Reshaping a nanobody against ribosomal protein L30e

A glutamate on a beta strand, flanked in sequence by a leucine and a valine, was the most distinctive residue of this site on 50S ribosomal protein L30e. It put a negative charge right beside hydrophobic surface and accessible backbone. All structures and binding effects described here were computed, and none was tested experimentally.

Target sequence: MTVVEEIQSSIKSNKTIIGYNESITFIKTGKPKLVVVANNLPVSSRKEIEHNAKVGKIKLEVFDGTSRELGVICGKPYPVSAIVIKG

Starting nanobody: QLQLQESGPGLVKPSETLSLTCTVSGGSIDSLLYRWGWIRQPPGKGLEWIGHITSYGRTKYNPSLENRVTISVDTSKNQFSLKLSSVTAADTAVYYCARVDAFTGLIDHRGQGTLVTVSS

Computed backbone of the complex, before any changes:
């Protein structure tokens, strides 16, 4: 299953956290299956989300597209820099 | 300073499995911001990507090779590997291991390469 297919499946089943800050919060407090970030995520944000994902032993994927493109996949009219797929 | 070094047999018989290991030194393979890749260059031809792997084992392969390729990672040894099954003379090439920036998709470090010849 591709990353895009996994994202779309999780949205359909209402198992997606959308947004950078929302994703960071869920990484710290929940049990995410996968973190997905846009390929244009700012460098400072890359370090922050990597740190939190490693502490939680959570997989992190870089989506092959910008935050605008990730937003489209998530069905949002705005750019989305990060999402979490819940277990 | 980060260095990547390929190792493995330089001669493989047709129909057998090509097996290479890349040892990473001067840095950790256990990073979520990089992918660990293999590329090759057949004699007189351009570079061909083979595939890459994340530190947690997620792979992506060149569709033309995916039925014959396995890339694996061993973070405890700071190593990743390539197995290419059912080789033919067409698989003769210089094989390189590489660190790939997960965000740009570009190689930022590459090994010296190792020639693998497929011959009877």

Numbering runs sequentially along each chain, without an antibody scheme. Target residues are always labelled as such, and all others belong to the binder.

That glutamate, target Glu61, initially met Tyr56 and Arg58 of CDR2. CDR1 lay against the helix carrying target Glu50 and Lys54, while Ala102 and Phe103 of CDR3 sat by target Val62. Each step applied its substitutions together to the running best, beginning with this design.

1. L33K+Y56A+F103Q. Leu33 had rested on target Glu50, and Phe103 on target Val37, Asn39, Arg46 and Val62. Tyr56 had lain along target Lys59 to Glu61, hydrogen-bonding to the strand. With these substitutions, the binder was predicted to hold the target much more loosely. No reliable binding arrangement emerged, plausibly because so much nonpolar surface had gone from all three loops at once.

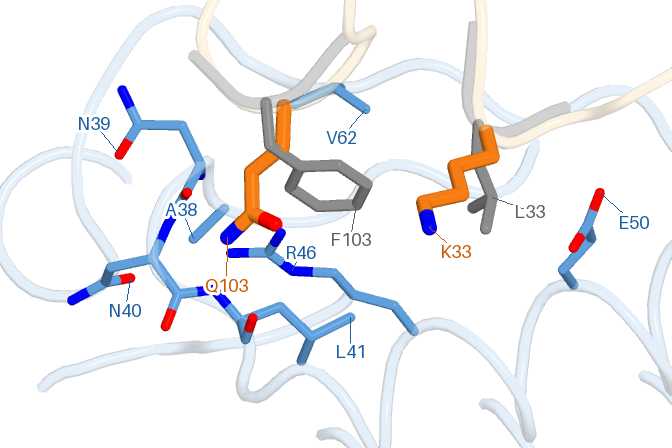
F103Q and L33K laid onto the earlier design's pose near target Arg46, Glu50 and Val62, with old side chains gray, new ones orange and target residues blue. Dashes in these pictures mark polar contacts in a single prediction; only those that persist from model to model count as bonds in the text.

2. S31E+K60Y+L106E. Ser31 had hydrogen-bonded to target Glu50, while Lys60 in CDR2 and Leu106 in CDR3 had no consistent partner. The modelled complex was tighter than the starting one, and this variant became the running best. Glu31 formed a salt bridge with target Lys54, despite sitting near the like charge of target Glu50. Tyr60 hydrogen-bonded to target Glu61, and Glu106 stayed out of contact. The new polar links probably outweighed the losses, which included Leu32's backbone hydrogen bond to target Glu50.

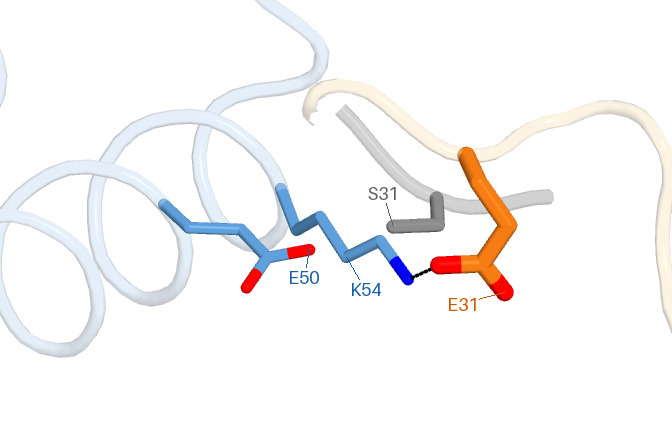
S31E beside target Glu50 and Lys54.

3. L32P+Y56F+F103I. Leu32 had nestled among target Glu50, Ala53, Lys54 and Leu60. Tyr56 had hydrogen-bonded to target Glu61 and the target Leu60 backbone, and Phe103 had covered the patch around target Val37. The predicted effect was much weaker binding. Pro32 kept only target Lys54 and Leu60, Ile103 kept only target Arg46 and Val62, and Phe56 had no hydroxyl for hydrogen bonding. Thinner packing and lost polar contacts could both have contributed.

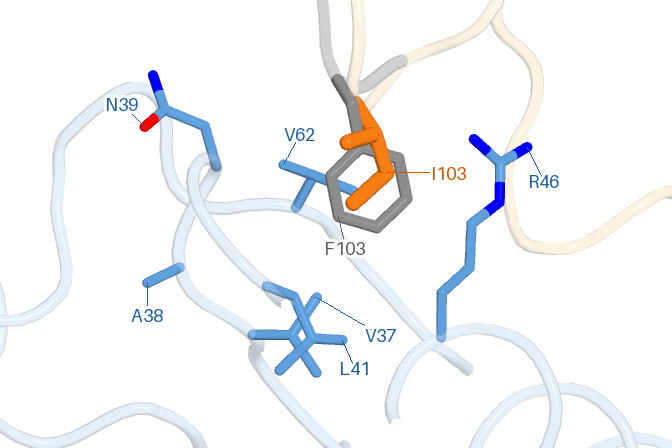
F103I among target Val37, Asn39, Arg46 and Val62.

4. I29V+T59A+A102L. Ala102 had touched target Val62, whereas Ile29 in CDR1 and Thr59 in CDR2 made no lasting contact. The prediction classed this mutant as strongly affinity-reducing. Leu102 reached target Leu60 as well as Val62, but Arg35 lost its hydrogen bond to the target Val62 backbone, and Tyr56 stopped packing against target Leu60. The bulkier leucine may have nudged its neighbours off the strand.

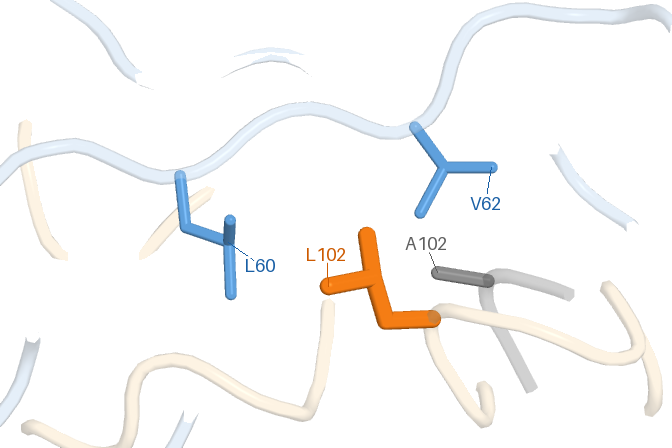
A102L next to target Leu60 and Val62.

5. D30R+L32I+L33N. In CDR1, Asp30 had grazed target Lys54, Leu32 had spanned the target helix and target Leu60, and Leu33 had leaned on target Glu50. In silico, the combination lowered affinity sharply. The binder could not be placed with confidence, so the new contacts were unknown. A charge reversal near target Lys54 and a polar residue at binder position 33 were both possible causes.

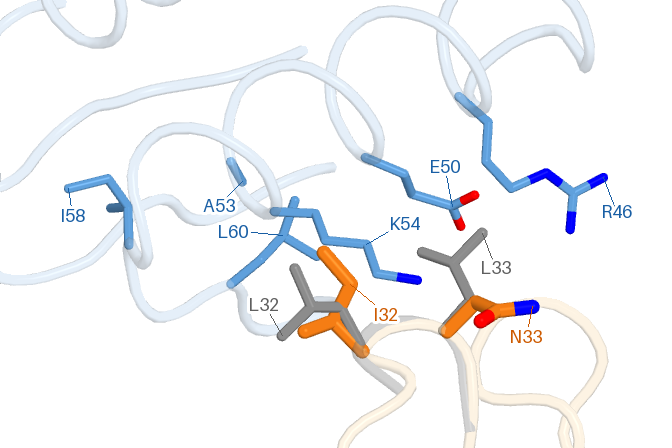
L32I and L33N near target Glu50, Ala53, Lys54 and Leu60.

6. L33Q+R58K+F103W. Leu33 had contacted target Glu50, and Phe103 the target Val37 patch. Arg58 had formed salt bridges with target Glu6 and Glu61, touched target Val3 and hydrogen-bonded to the target Met1 backbone. Predicted binding was greatly diminished, and no dependable complex formed. Even conservative swaps could have mattered, since lysine lacks arginine's broad fan of hydrogen-bond donors and tryptophan needs more room than phenylalanine.

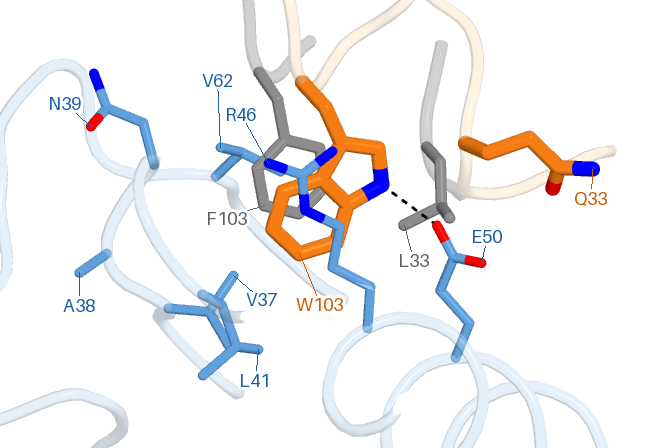
F103W and L33Q with target Val37, Arg46, Glu50 and Val62.

7. E31T+Y56V+R58F. Glu31 had paired with target Lys54, Tyr56 had bonded to the target strand, and Arg58 had bridged target Glu6 and Glu61. This binder was expected to grip far more loosely. Thr31 only brushed target Glu50, and Val56 reached just target Lys59. Phe58 lay against target Thr2, Val3, Leu34 and Glu61, but that packing apparently could not replace the lost salt bridges and hydrogen bonds.

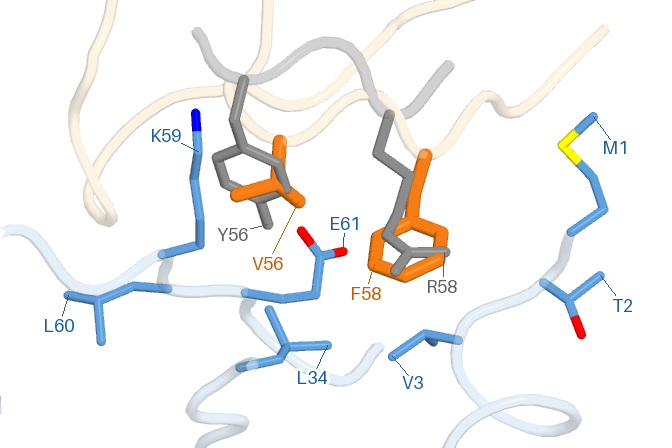
R58F and Y56V by target Val3, Leu34, Lys59 and Glu61.

8. R35K+T54N+Y60L. Arg35 in CDR1 had engaged target Glu61 and the target Val62 backbone. In CDR2, Thr54 had skimmed target Glu61 and Tyr60 had hydrogen-bonded to it. The computed complex was less tight than the running best. Lys35 and Leu60 found no stable partner, Asn54 stayed marginal, and Tyr56 lost its hold on target Leu60. Reduced polar support along the strand was the probable cause.

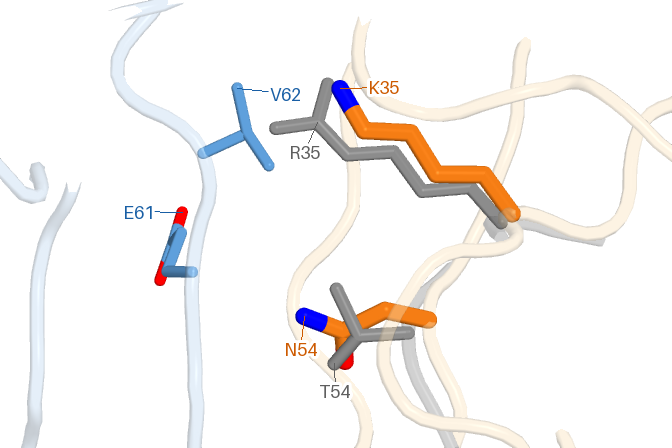
R35K and T54N beside target Glu61 and Val62.

9. L32T+Y60R+A102D. Leu32 had sat between the target helix and target Leu60, Tyr60 had bonded to target Glu61, and Ala102 had touched target Val62. The expected effect was far weaker binding. There was no trustworthy structure to inspect, but a carboxylate against valine and a smaller, polar residue at binder position 32 both looked like poor matches for hydrophobic surface.

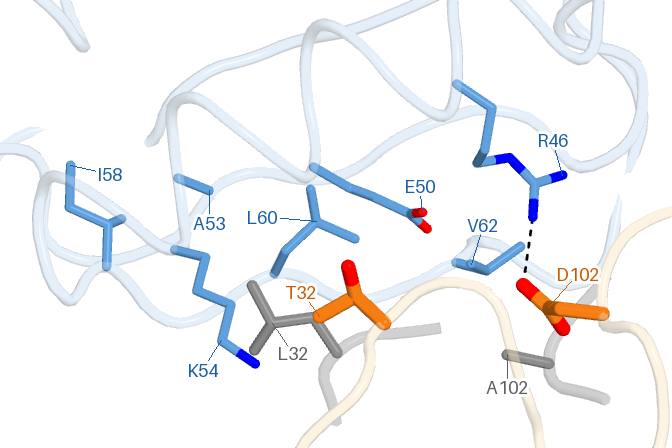
L32T and A102D near target Ala53, Lys54, Leu60 and Val62.

10. L33H+Y56F+R58Y. Leu33 had rested on target Glu50, Tyr56 had hydrogen-bonded to target Leu60 and Glu61, and Arg58 had paired with target Glu6 and Glu61. Modelling classed the mutant as severely affinity-reducing. His33 hydrogen-bonded to target Glu50, and Tyr58 packed broadly and bonded to target Glu6. However, target Glu61 lost its polar links to binder positions 35, 56 and 58, which may have cost more than the new bonds returned.

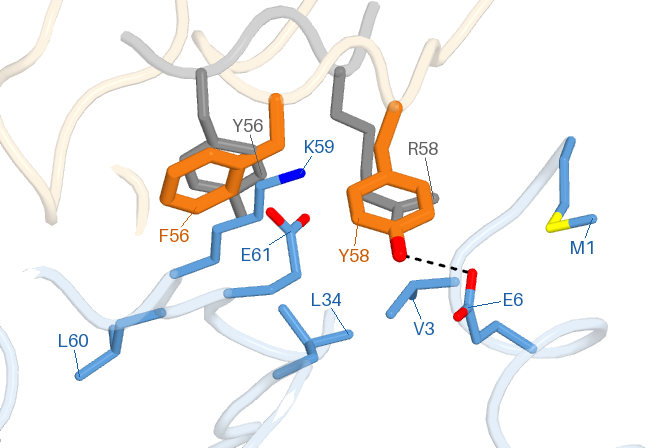
R58Y and Y56F with target Glu6, Lys59, Leu60 and Glu61.

11. D30Q+R58T+Y60D. Asp30 had lightly touched target Lys54, Arg58 had reached target Glu6 and Glu61, and Tyr60 had bonded to the latter. In silico, affinity fell steeply, and the binder found no convincing position. Removing a positive charge and adding a negative one beside the target's glutamates probably turned attraction into repulsion.

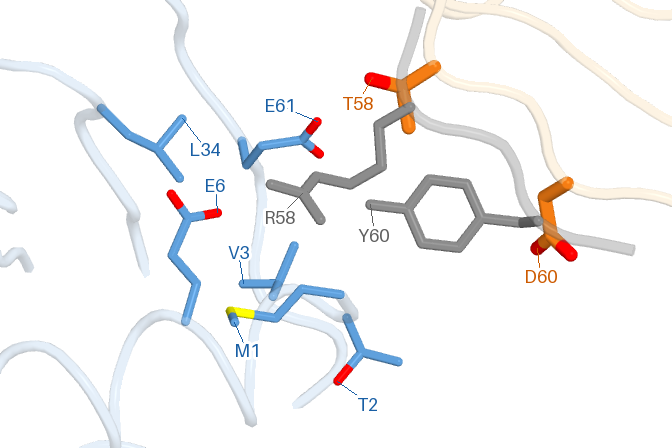
R58T and Y60D near target Met1, Glu6 and Glu61.

12. E31D+T59A+A102L. Glu31 had paired with target Lys54, Ala102 had met target Val62, and Thr59 had no regular contact. Computed binding was greatly diminished, with no reliable geometry. The shorter aspartate might have reached the lysine less easily. T59A+A102L had also appeared in step 4, which cast suspicion on that pair without separating its members.

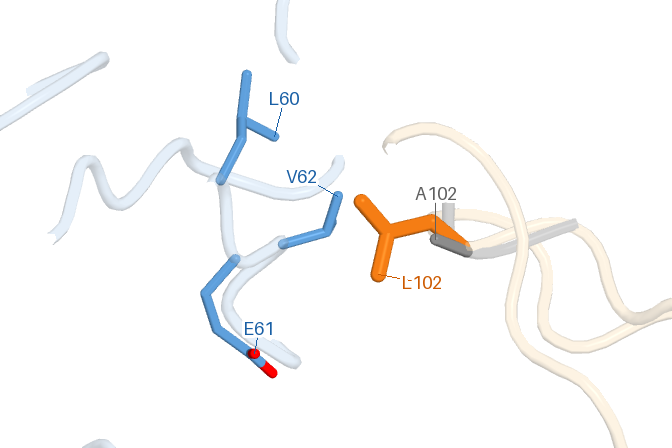
A102L laid onto the earlier design's pose beside target Leu60, Glu61 and Val62.

13. I29V+Y34V+V100A. Ile29 and Tyr34 in CDR1 and Val100 in CDR3 had all lacked persistent target contacts. With these smaller side chains, the binder was predicted to bind more tightly, and it replaced the step 2 design as the running best. The new residues made no steady contact either, so any explanation had to be indirect, perhaps a resettling of the loops. Leu33 gained target Leu60, and Thr54 packed against and hydrogen-bonded to target Glu61. Meanwhile Arg35 lost its bonds to the strand, and Tyr56 now hydrogen-bonded to target Glu6.

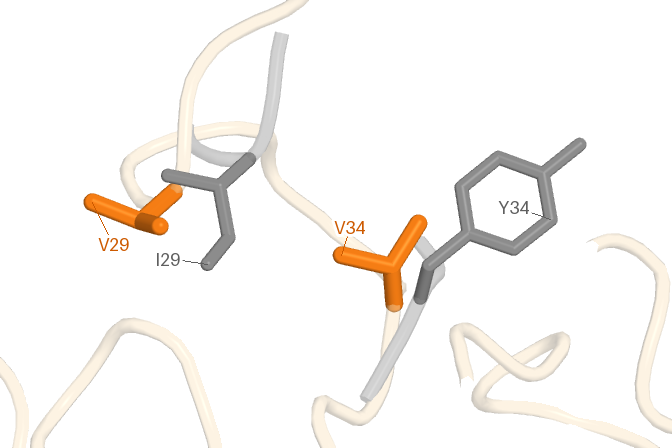
I29V and Y34V, with no target residue close enough to be drawn.

14. L32I+Y56Q+R58M. Leu32 had contacted target Glu50, Ala53, Lys54 and Leu60. Tyr56 had lain against target Glu6, Leu34, Lys59 and Glu61, and Arg58 had bridged target Glu6 and Glu61. The modelled complex was much looser than the running best. Ile32 kept target Glu50 and Lys54, Gln56 only target Lys59, and Met58 only packing against target Glu61. Losing both the ring and the charge in CDR2 seemed the likeliest reason.

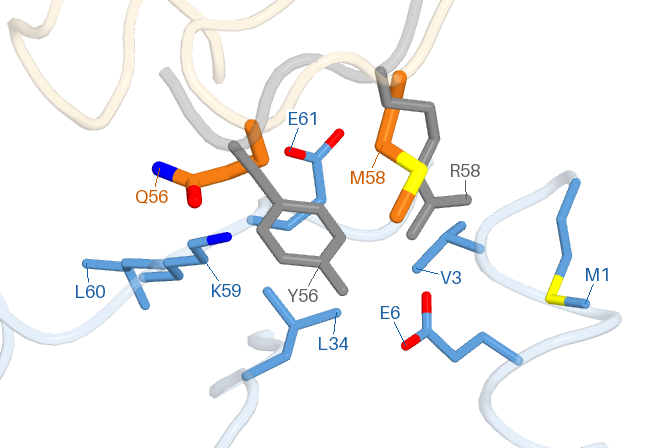
R58M and Y56Q by target Glu6, Leu34, Lys59 and Glu61.

15. Y56E+R58V+F103D. Tyr56 and Arg58 had both engaged target Glu6 and Glu61, while Phe103 had covered target Val37, Asn39, Arg46 and Val62. The predicted effect was much weaker binding, and no credible complex emerged. Presumably the acidic patch repelled Glu56, while Asp103 offered little to the target's valines.

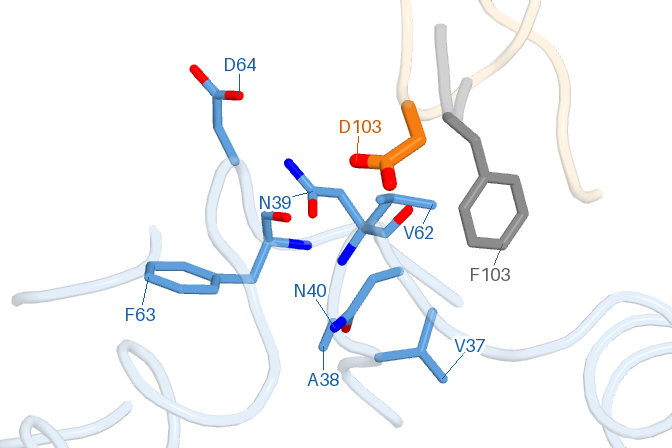
F103D laid onto the earlier design's pose near target Val37, Asn39, Val62 and Asp64.

16. L33G+Y56V+A102R. Leu33 had touched target Glu50 and Leu60, Tyr56 had spanned target Glu6, Leu34, Lys59 and Glu61, and Ala102 had met target Val62. The calculation classed this mutant as strongly affinity-reducing and left its placement uncertain. Stripping side-chain surface from CDR1 and CDR2 while crowding an arginine into CDR3 may have spoiled the fit.

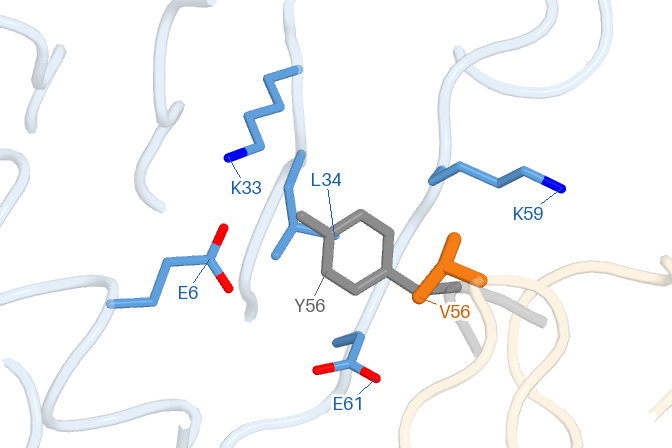
Y56V laid onto the earlier design's pose near target Glu6, Leu34, Lys59 and Glu61.

17. R58S+Y60D+A102T. Arg58 had held target Met1, Val3, Glu6 and Glu61. Tyr60 by then only grazed target Val3 and Glu61, and Ala102 touched target Val62. In silico, affinity dropped heavily, with no well-defined binding mode. As in step 11, a more negative CDR2 probably suited the target's glutamates poorly.

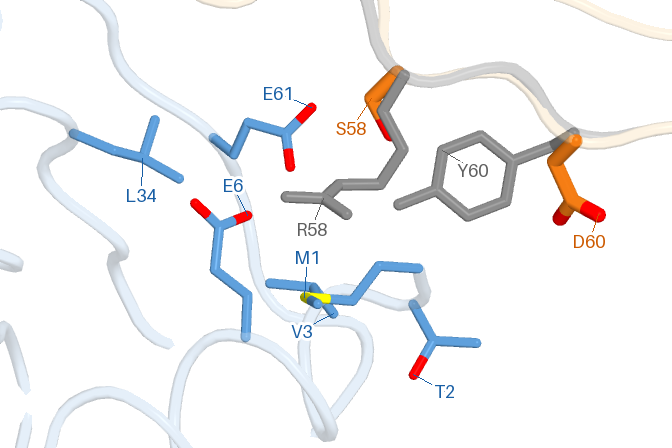
R58S and Y60D laid onto the earlier design's pose beside target Val3, Glu6 and Glu61.

18. L32I+T54R+S55F. Leu32 had contacted the target helix and target Leu60, Thr54 had hydrogen-bonded to target Glu61, and the Ser55 backbone had bonded to target Lys59. Predicted binding was enhanced, making this the running best. Arg54 formed a salt bridge with target Glu61 and a hydrogen bond to the target Leu60 backbone. Ile32 sat on target Ala53, Lys54 and Leu60, while Phe55 only brushed target Ile58 to Leu60. Tyr56 and Tyr60 regained hydrogen bonds to target Glu61, though Arg58 lost its salt bridge there, Tyr56 lost its bond to target Glu6, and Ala102 left target Val62. The richer network around target Glu61 plausibly explained the gain, but no substitution was tested alone.

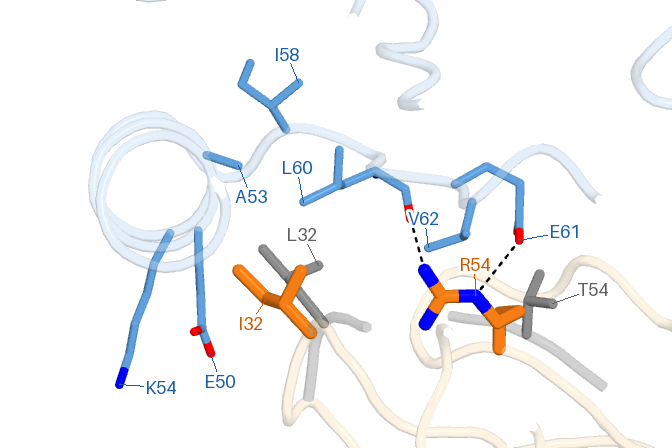
L32I and T54R with target Ala53, Lys54, Leu60 and Glu61.

19. R54F+Y60E+F103W. Arg54 and Tyr60 had both bonded to target Glu61, and Phe103 had fitted among target Val37, Asn39, Leu41, Arg46 and Val62. This binder was predicted to hold on far more loosely and could not be positioned reliably. Target Glu61 would have lost a positive partner and gained a negative neighbour, and tryptophan may have been too large for its site.

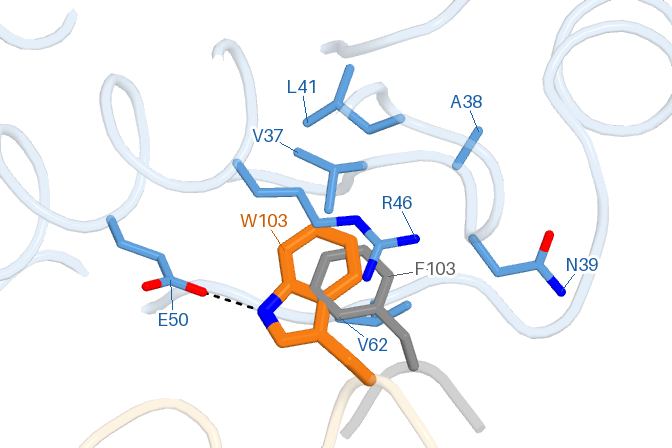
F103W among target Val37, Asn39, Leu41, Arg46 and Val62.

The overall best was the step 18 design, which carried S31E+K60Y+L106E, I29V+Y34V+V100A and L32I+T54R+S55F. It was predicted to bind far better than the start, and its interface was modelled with confidence.

Final sequence: QLQLQESGPGLVKPSETLSLTCTVSGGSVDEILVRWGWIRQPPGKGLEWIGHIRFYGRTYYNPSLENRVTISVDTSKNQFSLKLSSVTAADTAVYYCARADAFTGEIDHRGQGTLVTVSS

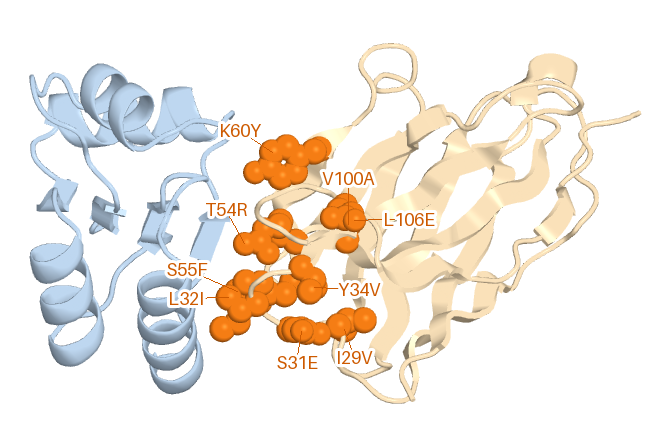
The whole final complex, with the target pale blue, the binder pale orange and the side chains that differ from the start as orange spheres.

Taken together, the predictions favored a CDR2 that surrounded target Glu61 with positive charge and hydrogen-bond donors. Arg54 supplied the salt bridge, Tyr56 and Tyr60 supplied hydroxyls and ring packing, and Arg58 tied in target Glu6 and the target Met1 backbone. Hydrophobic side chains carried the rest: leucine or isoleucine at binder position 32 and Leu33 against the target helix and target Leu60, and Phe103 on the patch around target Val37 and Val62.

The predictions disfavored acidic residues at binder positions 56, 60, 102 and 103, polar residues or glycine in place of Leu33, and every larger replacement tried for Ala102. Every variant that replaced Tyr56, Arg58 or Phe103 fared much worse, even with a close relative such as phenylalanine, lysine or tryptophan, respectively. Because substitutions always came in groups, these were recurring patterns rather than isolated effects. Within that limit, the models favored keeping those three anchors and tuning the positions around them, including some that never steadily touched the target.